# Tuning a minibinder against TonB, swap by swap

The target is the energy transducer TonB from a Deltaproteobacteria bacterium.

Target sequence: MATSPTGQASIGGTGGSTTGGAGEGGGGGGGGALGEARVAYGVNPLPPYPAAARRMGMEGVVLLGVIVAPDGRAREVRVVRSSGHAMLDEAAVSTVRAHWRFIPARRDGVPVESRADVPIRFRLTDDQG

Starting minibinder: SDEEFKKLSREEKLEVLKREARDFFRFLMKNKYSIKIKEKEFYEMLKSGEFDKKFEEWFEKLKNKLLKMIDNMR

Modelled complex:
Amino acid sequence: MATSPTGQASIGGTGGSTTGGAGEGGGGGGGGALGEARVAYGVNPLPPYPAAARRMGMEGVVLLGVIVAPDGRAREVRVVRSSGHAMLDEAAVSTVRAHWRFIPARRDGVPVESRADVPIRFRLTDDQG
Amino acid sequence: SDEEFKKLSREEKLEVLKREARDFFRFLMKNKYSIKIKEKEFYEMLKSGEFDKKFEEWFEKLKNKLLKMIDNMR
């Protein structure tokens, strides 16, 4: 039924300074084994808010670690930090794995396997009854 | 509605949540099979009872948390 609180998922974390921050993978960069990929904007569907999770007031931010294939697809998606609710974590993982595209890192102009950190926030608004 | 849900018995609340979780699990499984381009096998799983078996196994992991949340509702 459409009378539960309105829920939405979004890319990004809770506002704050250095921790859980929103946005671009924040990879420090540098000298690791894998370079940093970026999320492709405009083509990636947000995860749906599971109805039971919305009904029971589950909210949170899940941080996903993604191994990005050279073609830009997610090769592996892992939960780095749970939202606190398995249903929310699974909605995010399933959606990113099935539907998201990334911009892979390049070495000498050639796309290579890379990684991205993707925070996804699930938040409910209470302005409904 | 949320008000109607709150008035349900413990068992009735769980049944509502279980139906909603089943729809979500269908979404998860459909995504899994779309990655593999195996839609025909997904529909066969729905008809054979294998979907329901997998759903029940998955839901058991969630059930106790839902019951605790139901018990804490005001």

Every structure and every shift in binding described here is a computational prediction, with no measurement to confirm it.

## The binder's helices and target R55, M56 and M87

What does F5I+L17S, in binder helices 1 and 2, do to the starting design? The calculation disfavors it. Binder I5 keeps the phenylalanine's contact with target R55 but loses target M56. Where L17 rests against target A52, R55 and M56, the small, polar serine only grazes A52 and M56. Thinner hydrophobic packing is the likely cost, and the starting design remains the current lead.

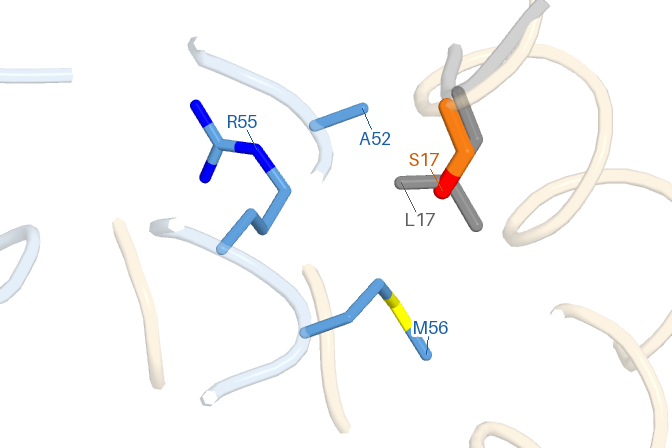
Binder L17S beside target A52, R55 and M56, with the old side chain in gray, the new one in orange and target residues in blue. Throughout, dashed lines are the polar contacts of just the one model drawn; some don't hold up in repeat predictions, and the text doesn't count them.

How about L17Q+F24V, both in helix 2? This pair is strongly disfavored. The variant cannot be placed reliably on the target, so its contacts are unknown. Glutamine makes a greasy position polar, and valine is much smaller than the F24 ring that covers target P50, M87, E90 and A91. Either could be responsible.

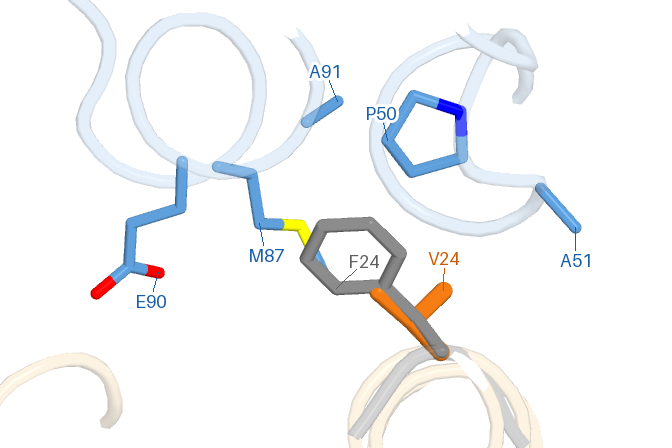
F24V near target P50, M87, E90 and A91, with the variant laid onto the earlier design's pose.

Does L66F, in helix 4, make a difference? The calculation is essentially indifferent, and the swap is not kept. Binder L66 only brushes target M56 and M58, whereas phenylalanine settles against both and reaches target A52 and M87. Extra contact does not automatically mean better predicted binding.

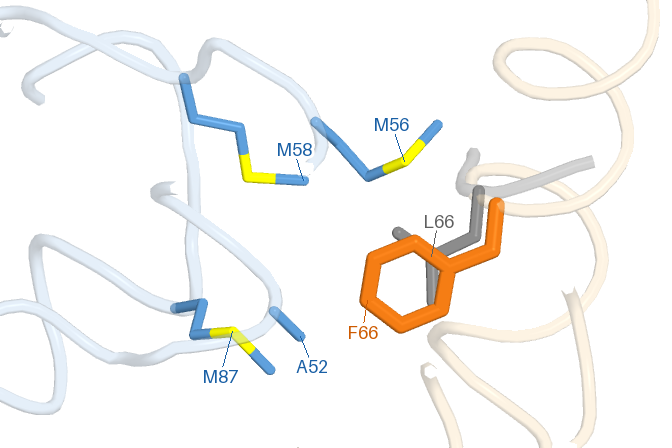
L66F beside target A52, M56, M58 and M87.

What comes of E20R+F27L in helix 2? It is heavily disfavored, with no dependable model of the complex. In the current lead, binder E20 forms a salt bridge with target R55, and binder F27 leans on target P48. Arginine would set one positive charge against another, a plausible penalty, though the lost ring may also matter.

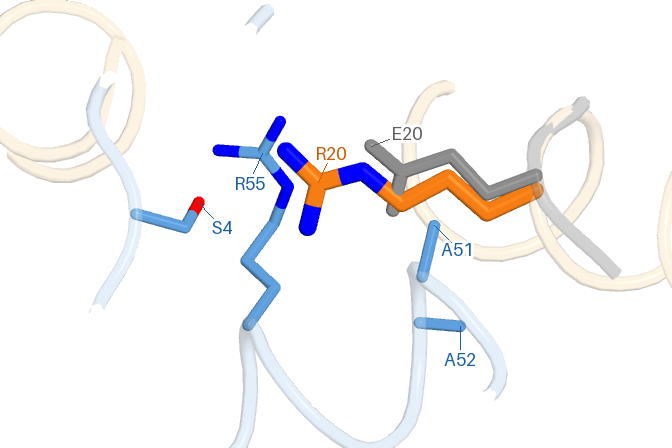
E20R near target A51, A52 and R55, overlaid on the earlier design's pose.

What if F24Q+L28Y moves an aromatic ring one turn along helix 2? The calculation disfavors this by a wide margin. Binder L28 touches only target E90, while Y28 adds packing with target A91 and S94 and hydrogen bonds to the target backbone at M87 and A91. However, Q24 retains only target P50, and binder W58 loses its hydrogen bond to target E90. The gains apparently cannot cover the losses.

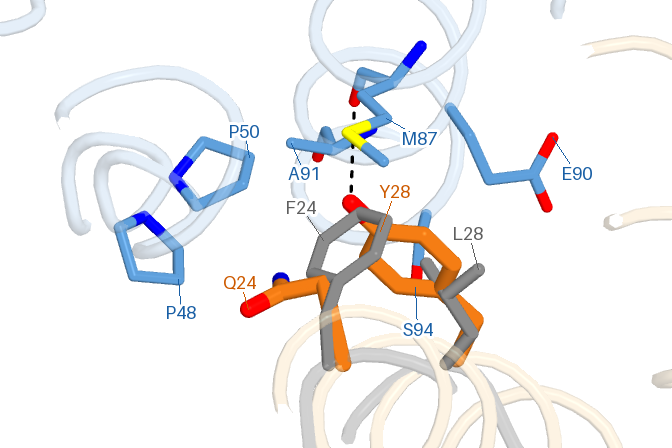
F24Q+L28Y among target P50, M87, E90, A91 and S94.

How does F5Y+F24M fare? It is disfavored. Binder Y5 holds target R55 but loses target M56, and binder M24 keeps target P50 and A91 while giving up M87 and E90. Methionine is still hydrophobic, so the broad shape of F24 may matter, although this step cannot separate the two swaps.

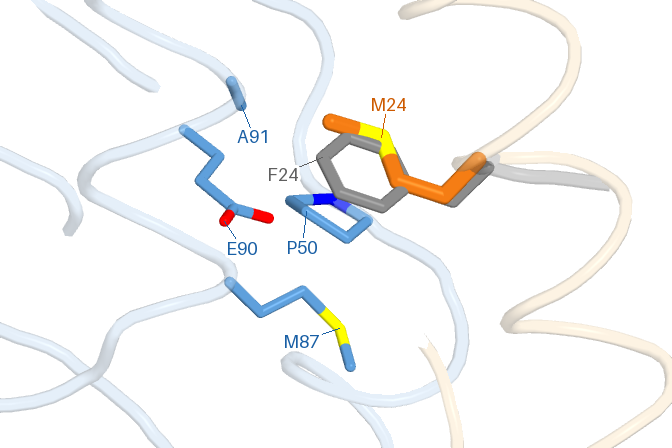
F24M beside target P50, M87, E90 and A91.

And asparagine at two sites, F5N+E20N? The pair is sharply disfavored, and no trustworthy binding arrangement emerges. Both original residues contact target R55, so removing the ring and the negative charge together probably leaves that arginine poorly supported.

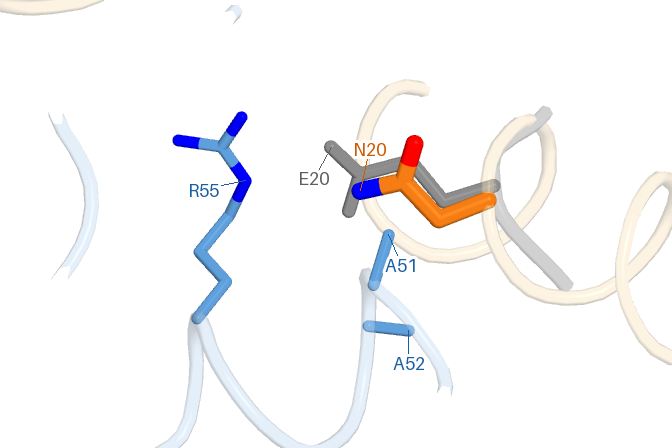
E20N near target A51, A52 and R55, superimposed on the earlier design's pose.

What happens with F5H+L17I? The calculation disfavors it. Histidine makes no lasting contact with the target, and I17 keeps target M56 but loses A52 and R55. Binder D2 also loses its salt bridge to target R55. Isoleucine matches leucine in size but branches closer to the backbone, which may spoil the fit.

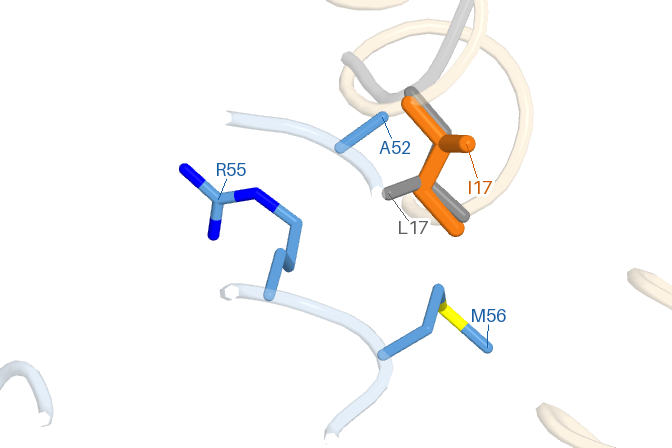
L17I beside target A52, R55 and M56.

## Around target E90, R55 and A98

What does L62Y+L66F do in helix 4? It is favored by the calculation and becomes the current lead. Binder L62 touches only target M87, whereas tyrosine lies against target A86 and M87 and hydrogen bonds to their backbone and to target E90. F66 packs as it did before, and binder K61 gains a salt bridge with target E90. Since L66F alone changes little, the gain seems to need the tyrosine, by itself or together with F66. A ring tipped with a hydroxyl suits a patch that mixes greasy and polar groups.

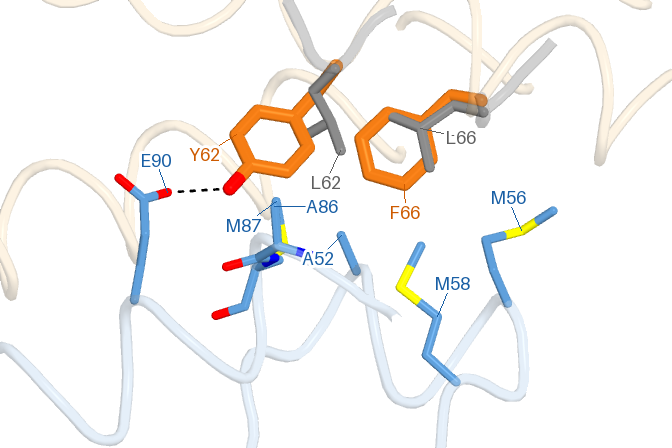
L62Y+L66F with target A52, M56, M58, A86, M87 and E90.

How does this new lead respond to D2Y+L17T? The result is strongly disfavored. Binder Y2 forfeits the aspartate's salt bridge to target R55 and finds no stable partner. T17 keeps target M56 but loses A52 and R55, and binder V16 also slips off R55. A looser hold on that arginine is a reasonable explanation.

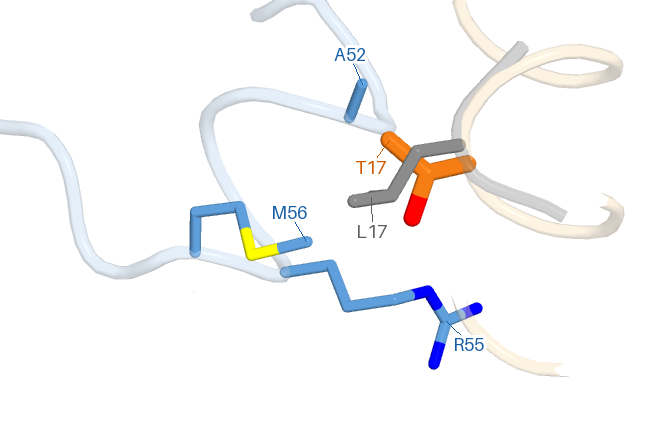
L17T beside target A52, R55 and M56.

What about I35E alone, near the end of helix 2? The calculation favors it, so it joins the current lead. Isoleucine only skims target R97 and A98, while glutamate hydrogen bonds to the backbone of A98. A polar side chain may suit this lightly packed edge better than a greasy one.

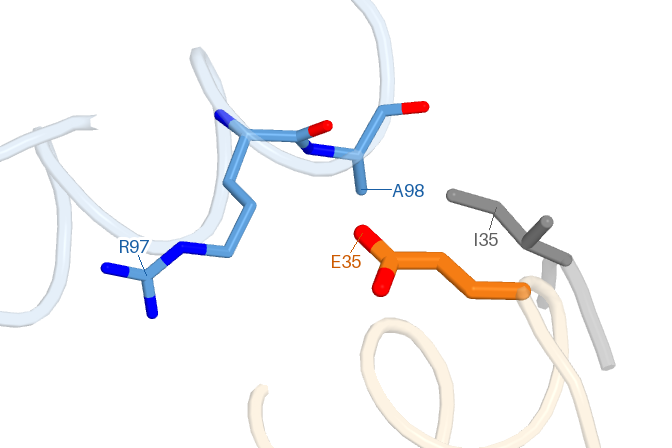
I35E beside target R97 and A98.

## From target P48 to E90, and the binder's outer surface

Where does F5A+F27L leave the design? It is heavily disfavored. Alanine no longer reaches target R55 or M56, binder D2 loses its salt bridge to R55, and binder F66 loses target A52. L27 still meets target P48 as the phenylalanine did, so the contacts point toward position 5 without proving it responsible.

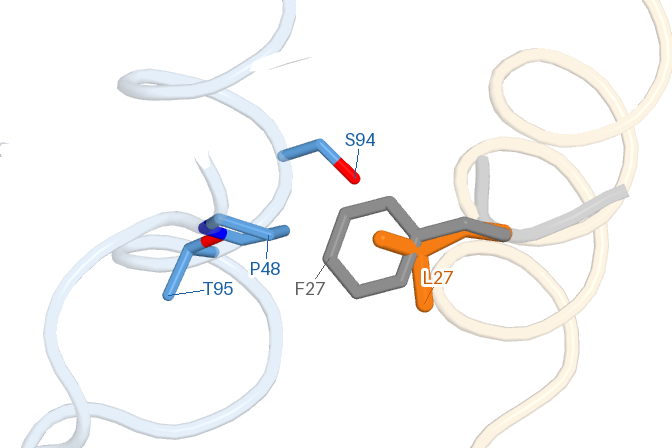
F27L with target P48, S94 and T95.

What follows from E20V+Y62R? The calculation strongly disfavors the combination. Valine stays against target A51 and A52 but loses both packing and the salt bridge with target R55. Binder R62 forms a salt bridge with target E90, at the expense of the tyrosine's packing and hydrogen bonds. A new charge pair apparently does not replace what these two residues provide.

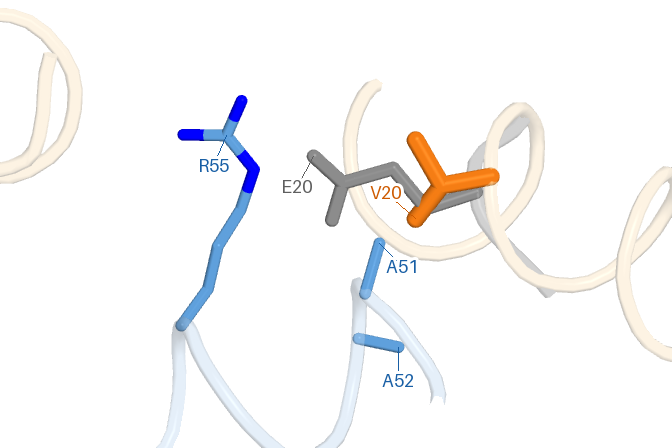
E20V beside target A51, A52 and R55.

How is F24M+Y62W received? It too is disfavored by a large margin. Methionine again loses target M87 and E90. Tryptophan preserves packing with target A86 and M87 but makes none of the tyrosine's hydrogen bonds. The drop is steeper than in the earlier step containing F24M, hinting that the hydroxyl matters, though the designs differ elsewhere too.

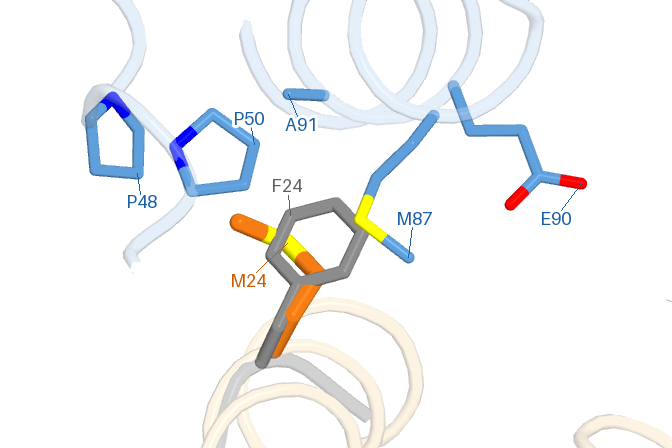
F24M among target P48, P50, M87, E90 and A91.

Does reversing a charge in helix 4 with K63E matter? The calculation shows no real preference, and the current lead keeps its lysine. Neither side chain engages the target consistently, which fits the lack of change.

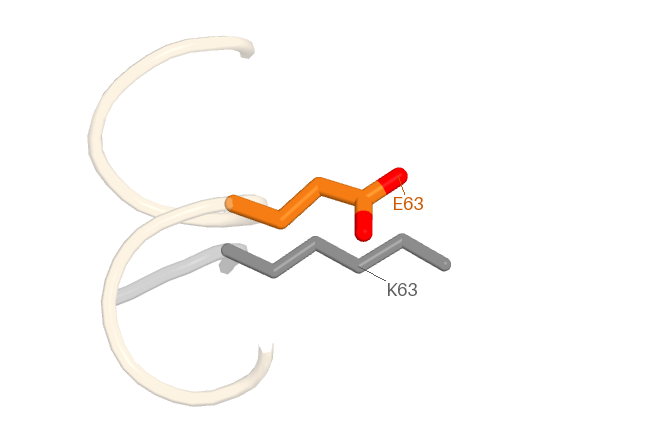
K63E, with no target residue close enough to draw.

## Helix 2, its adjoining loop and the target's R55–M58 patch

What is the effect of V16P+E20D in helix 2? This step is disfavored. Aspartate preserves the salt bridge with target R55 but loses the longer glutamate's packing against it. Proline gives up the valine's contact with R55, and binder D2 loses its salt bridge. Proline also tends to disrupt helices, which may add to the cost.

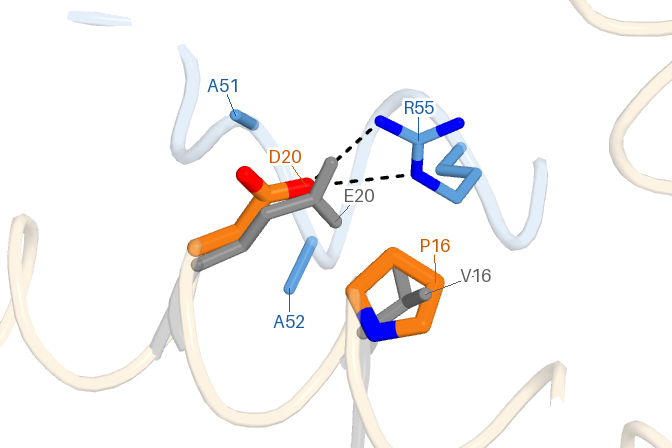
V16P+E20D beside target A51, A52 and R55.

What about R26E+I37G, in helix 2 and the following loop? The pair is favored, and both swaps enter the current lead. Neither position has a persistent target contact before or after, so the contacts do not explain the result. Altered overall charge or a more flexible loop could contribute, but both are guesses.

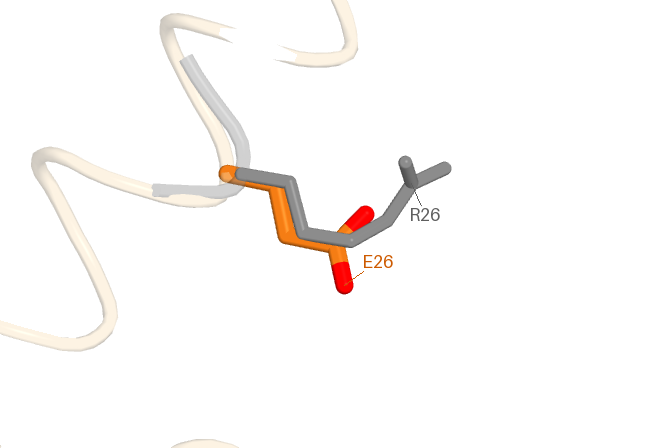
R26E, with no target residue near enough to show.

How does L17F+E20K turn out? It is strongly disfavored, and the binder's placement becomes uncertain. A ring may crowd the space that leucine fills by target A52, R55 and M56, while lysine would replace the attraction to R55 with repulsion.

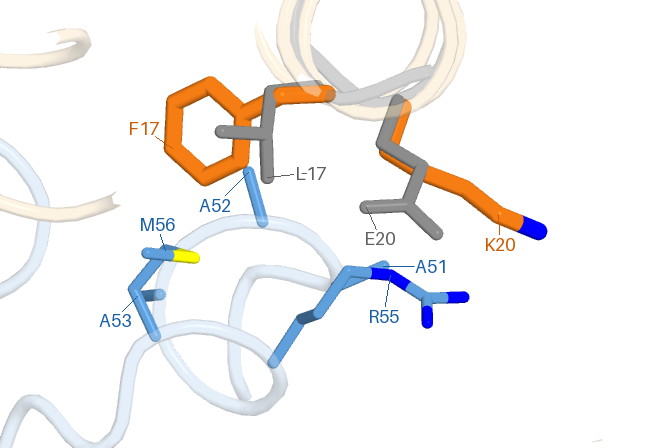
L17F+E20K near target A51, A52, R55 and M56, laid onto the earlier design's pose.

And E3S+M69I, in helices 1 and 4? The calculation disfavors it, leaving the current lead in place. Position 3 has no regular target contact in either form. Binder M69 spans target M56 and M58, whereas isoleucine reaches only M56, and binder Y62 loses its hydrogen bond to the target backbone. Methionine's longer reach may be useful here, although it is not tested separately.

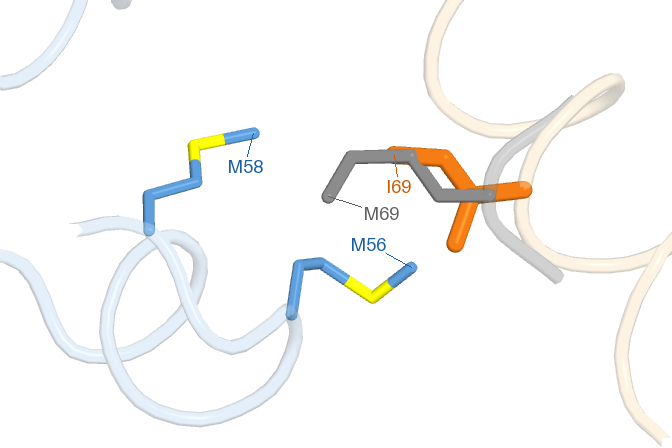
M69I beside target M56 and M58.

## The whole interface

The best design carries R26E+I35E+I37G+L62Y+L66F, and the calculation strongly favors it over the start.

Its sequence: SDEEFKKLSREEKLEVLKREARDFFEFLMKNKYSEKGKEKEFYEMLKSGEFDKKFEEWFEKYKNKFLKMIDNMR

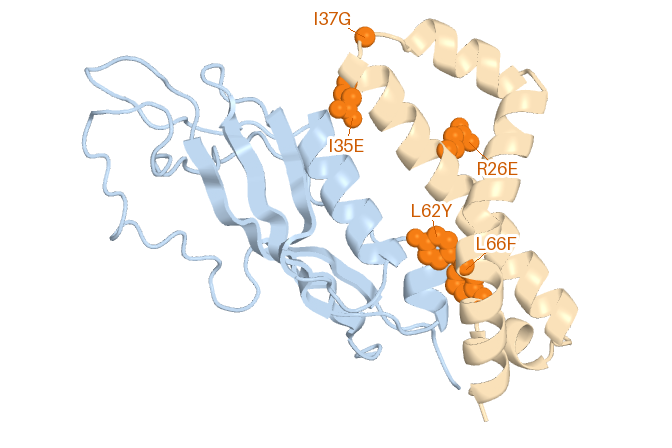
The final complex, with the target in pale blue, the binder in pale orange and side chains that differ from the start as orange spheres.

The predictions favor a binder that surrounds target R55 and M56 with both charge and hydrophobic packing. Binder D2 and E20 supply the acidic partners for R55, while F5, V16 and L17 pack around it. Binder F66 and M69 cover target M56 and M58, though F66 alone brings no clear gain.

Around target M87 and E90, the preference is for aromatic side chains: phenylalanine at binder position 24 and a hydrogen-bonding tyrosine at 62, supported by binder W58 and K61. At the edge by target R97 and A98, glutamate is favored over isoleucine at position 35. The final model shows it packing there without its earlier hydrogen bond, so the reason remains uncertain.

The predictions argue against removing or reversing the charge at binder position 20, replacing the phenylalanines at 5 and 24, changing the size or shape of L17, or giving up the hydrogen bonds of Y62. These warnings all come from paired swaps, so they are firmer for each patch than for any single residue.